Nanobody design against a putative transcriptional regulator from Sporocytophaga

The target is a putative transcriptional regulator from Sporocytophaga, or possibly one domain of it.

Target sequence: MAIKPDERIKQIEKMAKALGDKNRLVILQTIAEKGCVNCTEFTEVINLAQPSVSHHIKILVDSGLINSDKEGRFVKLCINRENIEEFNAFLNDINKF

Starting nanobody (VHH): QVQLVESGGGLVQAGGSLKVSCAASGRTFNIIQIAWFRQAPGKEREFVSGILFDVIPLYADSVKGRFTISRDNTKNTVSLQMDSLKPEDTAVYYCAARVRAREDTEDPEDFDYWGQGTQVTVSS

Folding the sequences together gives this model.
Amino acid sequence: MAIKPDERIKQIEKMAKALGDKNRLVILQTIAEKGCVNCTEFTEVINLAQPSVSHHIKILVDSGLINSDKEGRFVKLCINRENIEEFNAFLNDINKF
Amino acid sequence: QVQLVESGGGLVQAGGSLKVSCAASGRTFNIIQIAWFRQAPGKEREFVSGILFDVIPLYADSVKGRFTISRDNTKNTVSLQMDSLKPEDTAVYYCAARVRAREDTEDPEDFDYWGQGTQVTVSS
């Protein structure tokens, strides 16, 4: 049988666990709509307590669904499009035959 | 209330290494960022490094590639490994924490809690 990459499944697992929360789905939609967002836009716009927002951001970054981009003294959070494409590819493979 | 206690400062020769640590206690669940600032005599306090949202490491340009910040979530401890030290790194190093989100990640006025500082001295 074909060799399965254990690293691919591990990455898919992390992303799937991160997607399993309604607040994180809303955060992802907010970032996607704007492309990249600064940290203030989340902690004030999403109407969550700050510990909850930081918790969710940590999970999303650790999963690879979003990444950070430093521009001088400012930080922006952006969709990790390569990892999103990898997750889509995994689902498409399952959906074949 | 958050309390921050620094440790690990000292005297080291140029080119050497030193590790400073910051232990946070109290109501730490509100912390958005823990950071290191430093202040040399006659100068203003400047940002050195920080961890935003417990996951995003930040570095001032002057220390990139030489300093590494890390966090032990189980101990609420943030450490700064300082390699390739230069005499211009000599300063009192302060641990600071903020609980308010602001766009600027490096402005000391946005940090709500401060440690008492630890001296780092780099000799020629």

Numbering is sequential along each chain and follows no antibody scheme. All structures and effects here come from comparing computed models, not from measurement.

The starting design sits mainly on CDR2 and CDR3. In CDR2, L52, F53, V55, I56 and L58 form a hydrophobic face that spans the target's C39, helix residues S54, I57, K58 and V61, and strand residues S68, K70 and V75. In CDR3, A101 rests on target T43, E103 hydrogen-bonds to target N38, and D104, T105 and E106 gather around target R73. From CDR1, F29 and I32 lie against target P51 and Q50, respectively. This is the first working design, and each mutant is built on and compared with the working design of the moment.

Mutant 1. R102->L is expected to leave binding about the same. This CDR3 position only grazes target T40 as either arginine or leucine, so its charge seems to matter little. R102 stays.

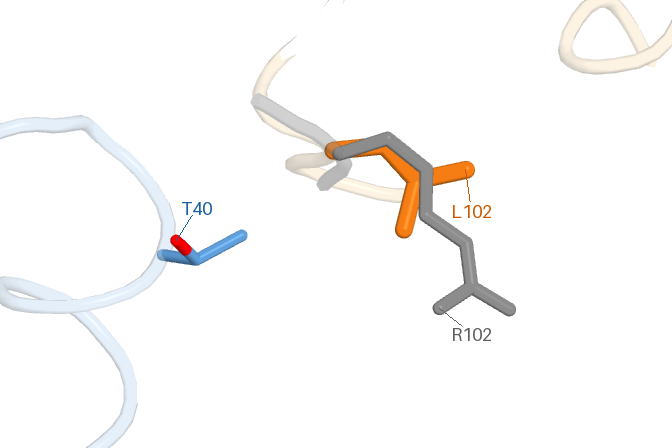
R102->L beside target T40, with the old side chain in gray, the new one in orange and target residues in blue. In every panel, a dashed line is a polar contact in that particular model; the text counts only contacts that most of the models share.

Mutant 2. V99->T/E103->K scores level with the working design. Both substitutions are in CDR3, where position 99 remains at the fringe of target Q50. K103 still lies against target N38 and F74 but lacks the glutamate's hydrogen bond to N38. The A101 contact with target T43 and the E106 salt bridge to target R73 also go. The contacts do not explain why these losses cost so little, and neither substitution is kept.

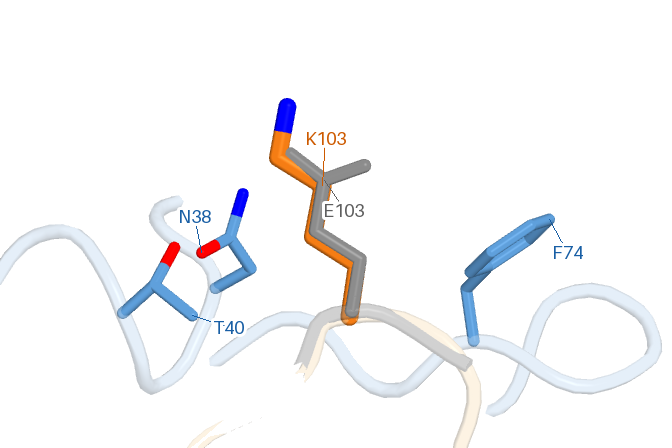
E103->K with target N38, T40 and F74.

Mutant 3. L58->I is predicted to make no real difference. In CDR2, isoleucine keeps the leucine's contact with target K70 and adds V75, which binder T105 now also touches, while E106 loses its salt bridge to target R73. A hydrophobic side chain of the same size apparently serves equally well. L58 stays.

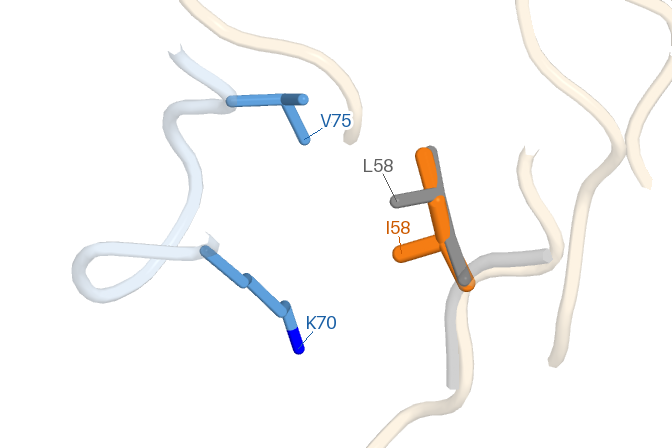
L58->I with target K70 and V75.

Mutant 4. V55->I is expected to help. Both residues pack from CDR2 against target K58 and V61, and the neighboring binder residue D54 now forms a salt bridge to K58. The extra carbon may fit more snugly between the valine and the lysine's aliphatic stem. I55 enters the working design.

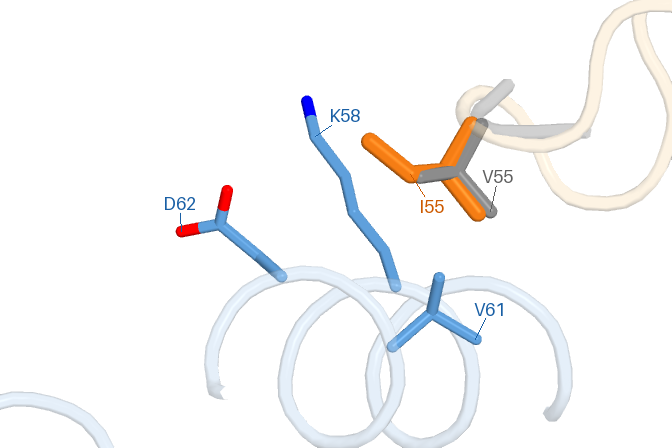
V55->I with target K58, V61 and D62.

Mutant 5. D104->A is expected to hurt. The CDR3 aspartate lies against target R73 and forms a salt bridge with it, whereas alanine touches R73 and F74 but offers no charge. Binder D107 picks up a salt bridge to R73 and T105 reaches target V75, apparently without making up the loss. This suggests that the arginine is best paired from position 104, so D104 stays.

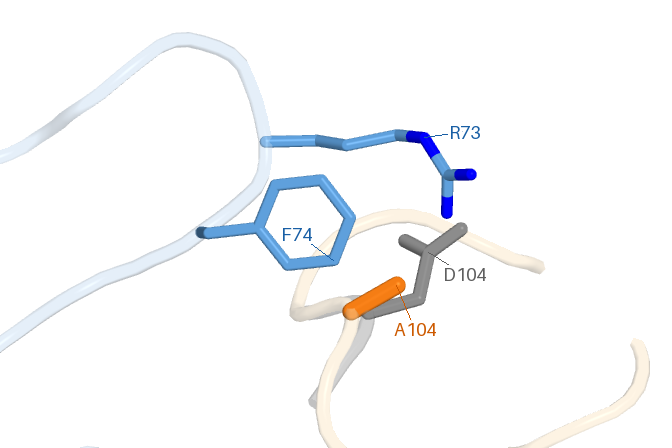
D104->A with target R73 and F74.

Mutant 6. E103->D/T105->V is predicted to boost binding. The shorter D103 keeps the hydrogen bond to target N38 and adds bonds to the side chain and backbone of T40. V105 gives up the threonine's hydrogen bond to the backbone of target R73, retains the backbone-to-backbone bond, and packs on V75. Elsewhere, binder I32 gains contact with target Q50 and I56 with V61, while Y59 loses its backbone bond to K70. Closer polar pairing and a hydrophobic partner for V75 are both plausible causes, and they cannot be separated. Both substitutions are carried forward.

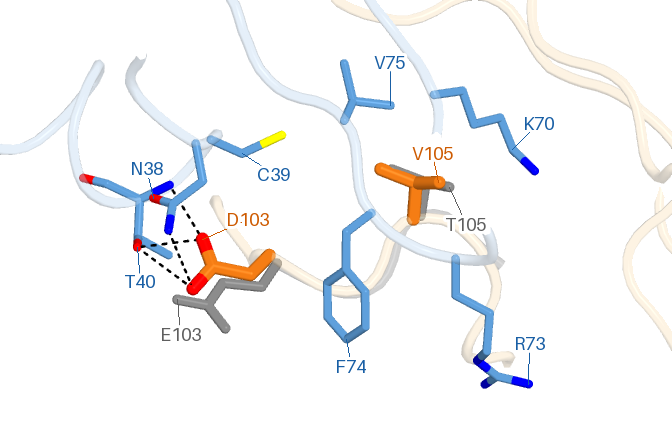
E103->D/T105->V with target N38, C39, T40, K70, R73, F74 and V75.

Mutant 7. L58->K is expected to be a much weaker binder. The leucine by now rests on target K70 and V75, and with lysine the complex cannot be modelled reliably. A positive charge beside K70, in place of hydrophobic cover for V75, is the likely problem. L58 stays.

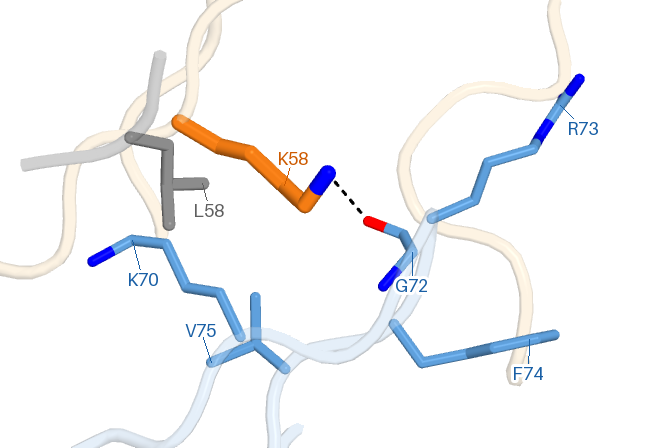
L58->K with target K70, G72, R73, F74 and V75.

Mutant 8. N30->S/F53->H scores far below the working design. Position 30 in CDR1 hardly reaches target P51 in either form. In CDR2, F53 packs against target C39, S54 and I57, while histidine hydrogen-bonds to S54 and keeps I57 but loses C39. Binder A101 also leaves target T43, and D103 no longer packs on N38. A smaller, more polar ring in a largely hydrophobic spot is the likelier cause, though the pair does not isolate it. Both are dropped.

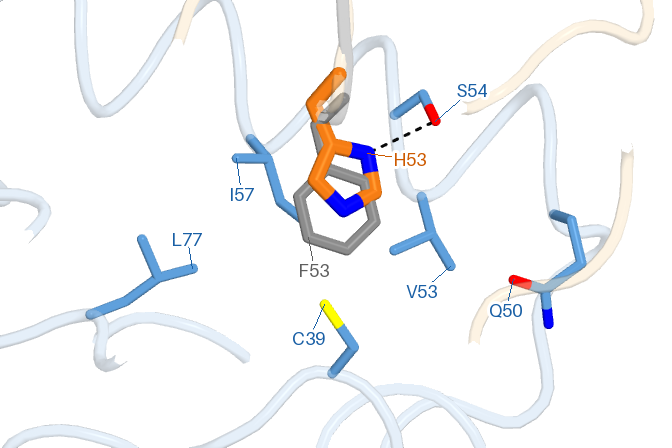
F53->H with target C39, Q50, V53, S54, I57 and L77.

Mutant 9. A101->I is expected to be a stronger binder. Alanine touches only target T43, whereas isoleucine extends from CDR3 to C39, T40, T43, Q50 and V53, and its backbone hydrogen-bonds to Q50. Binder D103 gains a bond to the backbone of target C39, although L58 slips off V75. The branched side chain appears to fill a hollow that alanine leaves mostly empty. I101 joins the working design.

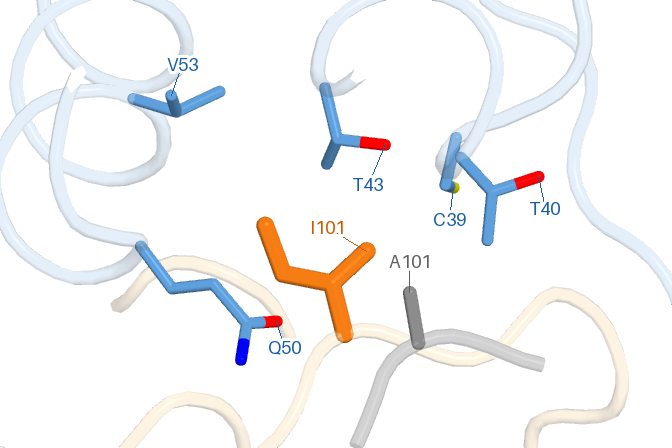
A101->I with target C39, T40, T43, Q50 and V53.

Mutant 10. I101->R/D103->E is predicted to diminish binding sharply. Arginine hydrogen-bonds to target T43 and still touches Q50, but gives up C39, T40, V53 and the backbone bond to Q50. Glutamate bonds to target N38 in place of the aspartate's bonds to C39 and T40. Binder L58 regains target V75. Both the hydrophobic filling and the close polar network are disturbed, so either may be responsible. I101 and D103 stay.

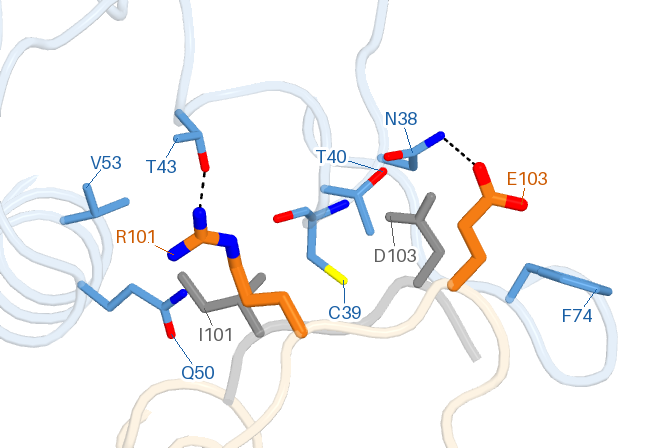
I101->R/D103->E with target N38, C39, T40, T43, Q50, V53 and F74.

Mutant 11. E109->K is expected neither to help nor to hurt. This CDR3 position makes no lasting contact with the target before or after, which probably explains why reversing its charge is tolerated. E109 stays.

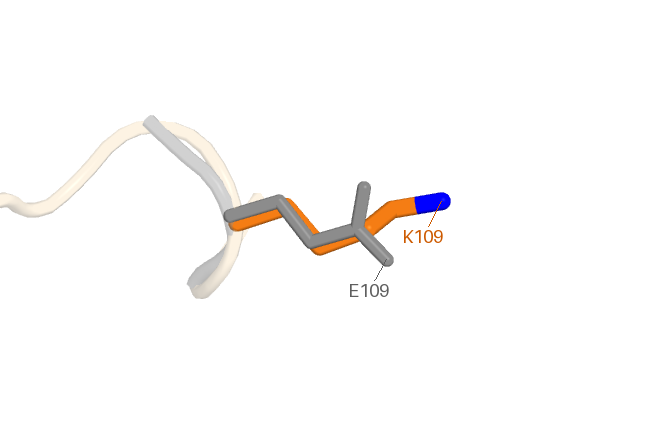
E109->K, with no target residue close enough to be drawn.

Mutant 12. F53->R is expected to hurt severely. The phenylalanine's packing on target C39, S54 and I57 is exchanged for a complex with no dependable predicted pose. Here position 53 changes alone, and together with mutant 8 the result suggests that this patch needs a nonpolar side chain. F53 stays.

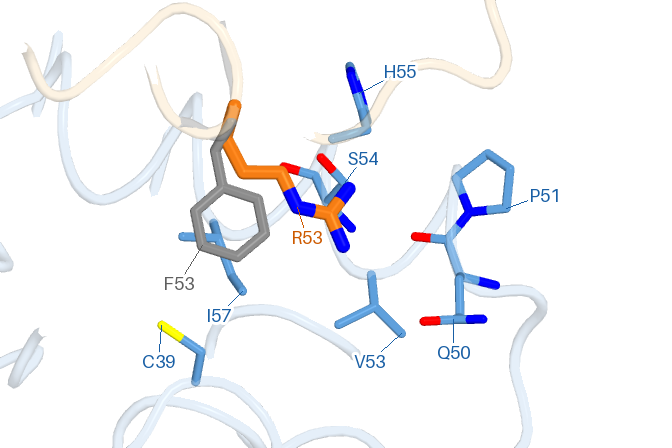
F53->R laid onto the working design's pose, with target C39, Q50, P51, V53, S54, H55 and I57.

Mutant 13. D54->L scores about the same as the working design. In CDR2, leucine keeps the contact with target K58 but cannot form the salt bridge, and binder L58 regains target V75. The bridge therefore looks dispensable, or replaceable by packing, which makes it a doubtful explanation for the gain in mutant 4. D54 stays.

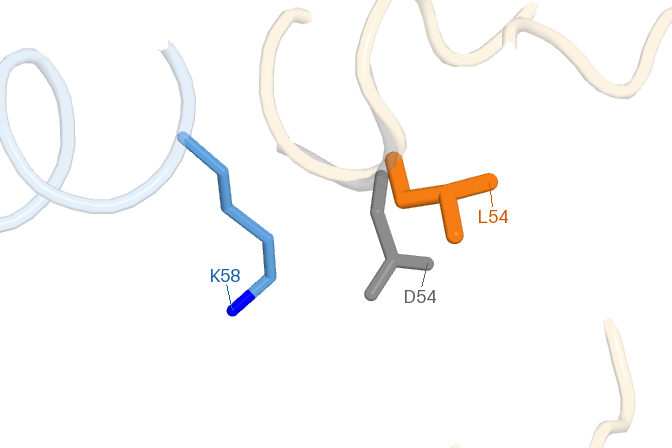
D54->L with target K58.

Mutant 14. I55->K is expected to be a weaker binder. Isoleucine at this point packs on target K58, V61 and D62. Lysine keeps the latter two and forms a salt bridge to D62, but loses K58. Framework R71 of the binder also moves away from the like-charged target K58. Neither electrostatic benefit seems to repay the lost hydrophobic fit, so I55 stays.

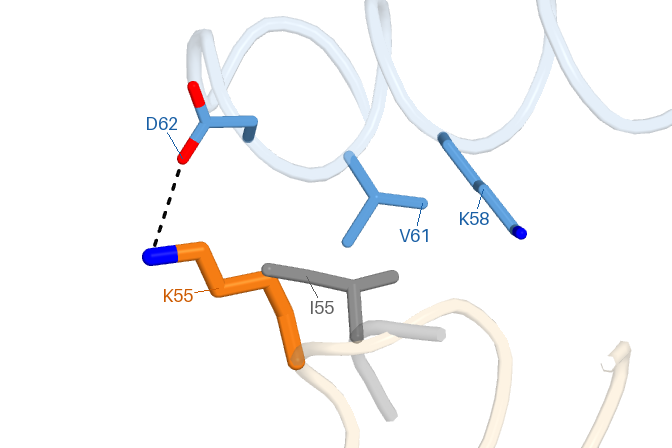
I55->K with target K58, V61 and D62.

Mutant 15. F29->S scores above the working design. The CDR1 phenylalanine, which lies on target P51 in the starting design, now only brushes it, and serine does the same. The contacts do not account for the improvement. S29 is carried forward.

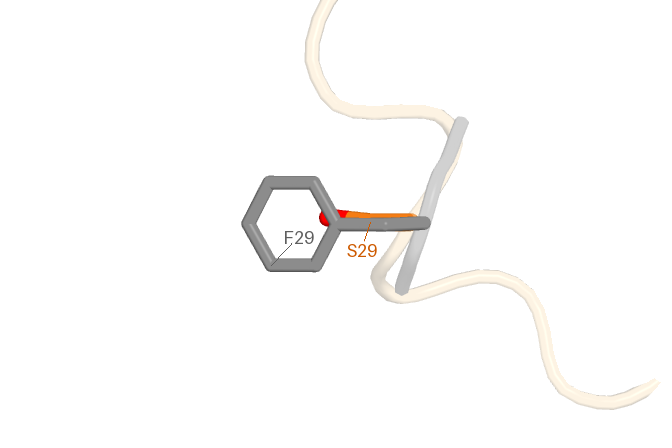
F29->S, with no target residue close enough to be drawn.

Mutant 16. L58->A/R102->L is predicted to diminish binding. L58 touches target K70 and V75 in the working design, and alanine reaches only K70. Position 102 stays at the edge of target C39 and T40. Since R102->L is neutral in mutant 1, the shortened side chain at 58 is the likelier cause. Neither is kept.

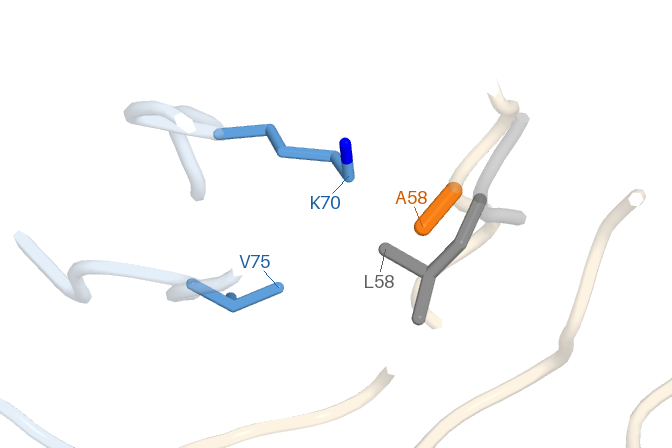
L58->A with target K70 and V75.

Mutant 17. L58->A scores far below the working design. Alanine again keeps target K70 and loses V75, and binder R71 moves away from target K58. With position 58 isolated, the result points to a need for hydrophobic bulk there, consistent with isoleucine being tolerated and lysine not. Why the penalty is larger than in mutant 16 is unclear from the contacts. L58 stays.

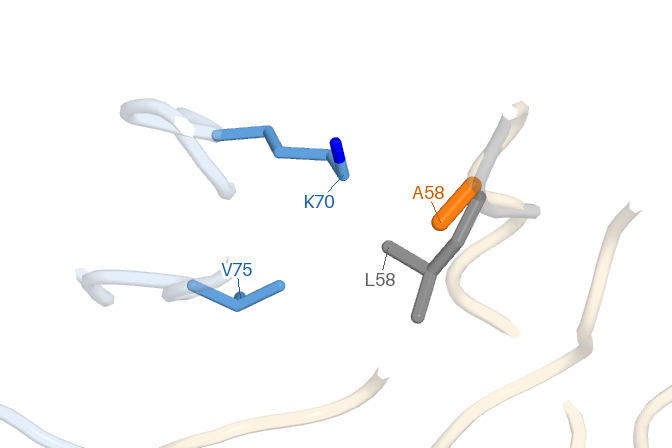
L58->A with target K70 and V75.

The best design is mutant 15, which carries F29->S/V55->I/A101->I/E103->D/T105->V. It is expected to be a much stronger binder than the starting design, and its interface is modelled with confidence.

Final nanobody: QVQLVESGGGLVQAGGSLKVSCAASGRTSNIIQIAWFRQAPGKEREFVSGILFDIIPLYADSVKGRFTISRDNTKNTVSLQMDSLKPEDTAVYYCAARVRIRDDVEDPEDFDYWGQGTQVTVSS

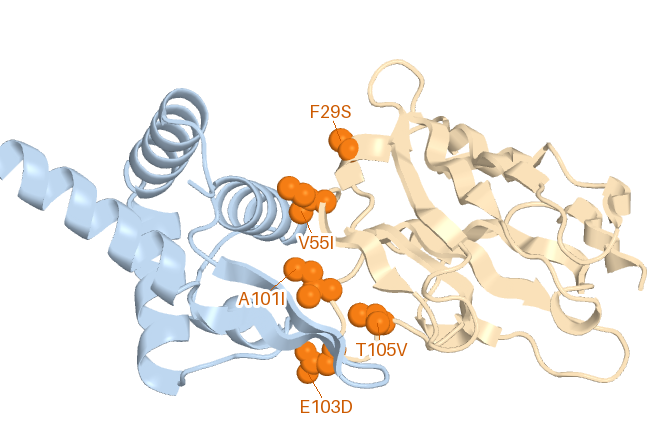
The whole final complex, with the target in pale blue, the binder in pale orange and the side chains that differ from the start as orange spheres.

The predictions favor a binder that covers this target with well-fitted hydrophobic side chains from CDR2 and CDR3. Binder position 53 is best as phenylalanine against target C39, S54 and I57. Isoleucine suits position 55, against target K58 and V61, and position 101, in the hollow lined by target C39, T40, T43, Q50 and V53. Position 58 calls for leucine or isoleucine over target K70 and V75. Binder L52 and I56 complete this face but are untested.

The favored polar contacts come from CDR3. An aspartate at binder position 104 pairs with target R73, and E106 pairs with target K70. Aspartate at 103, bonded to target C39 and T40, and valine at 105, on target V75, are supported as a pair.

The predictions argue against positive charge at binder positions 53, 55 and 58, and probably 101, even where it gains a salt bridge or hydrogen bond. They also disfavor alanine at 58 or 104 and, less certainly, histidine at 53. Positions 54, 102 and 109 tolerate the substitutions tried, and serine is preferred to phenylalanine at 29, for reasons the contacts do not reveal.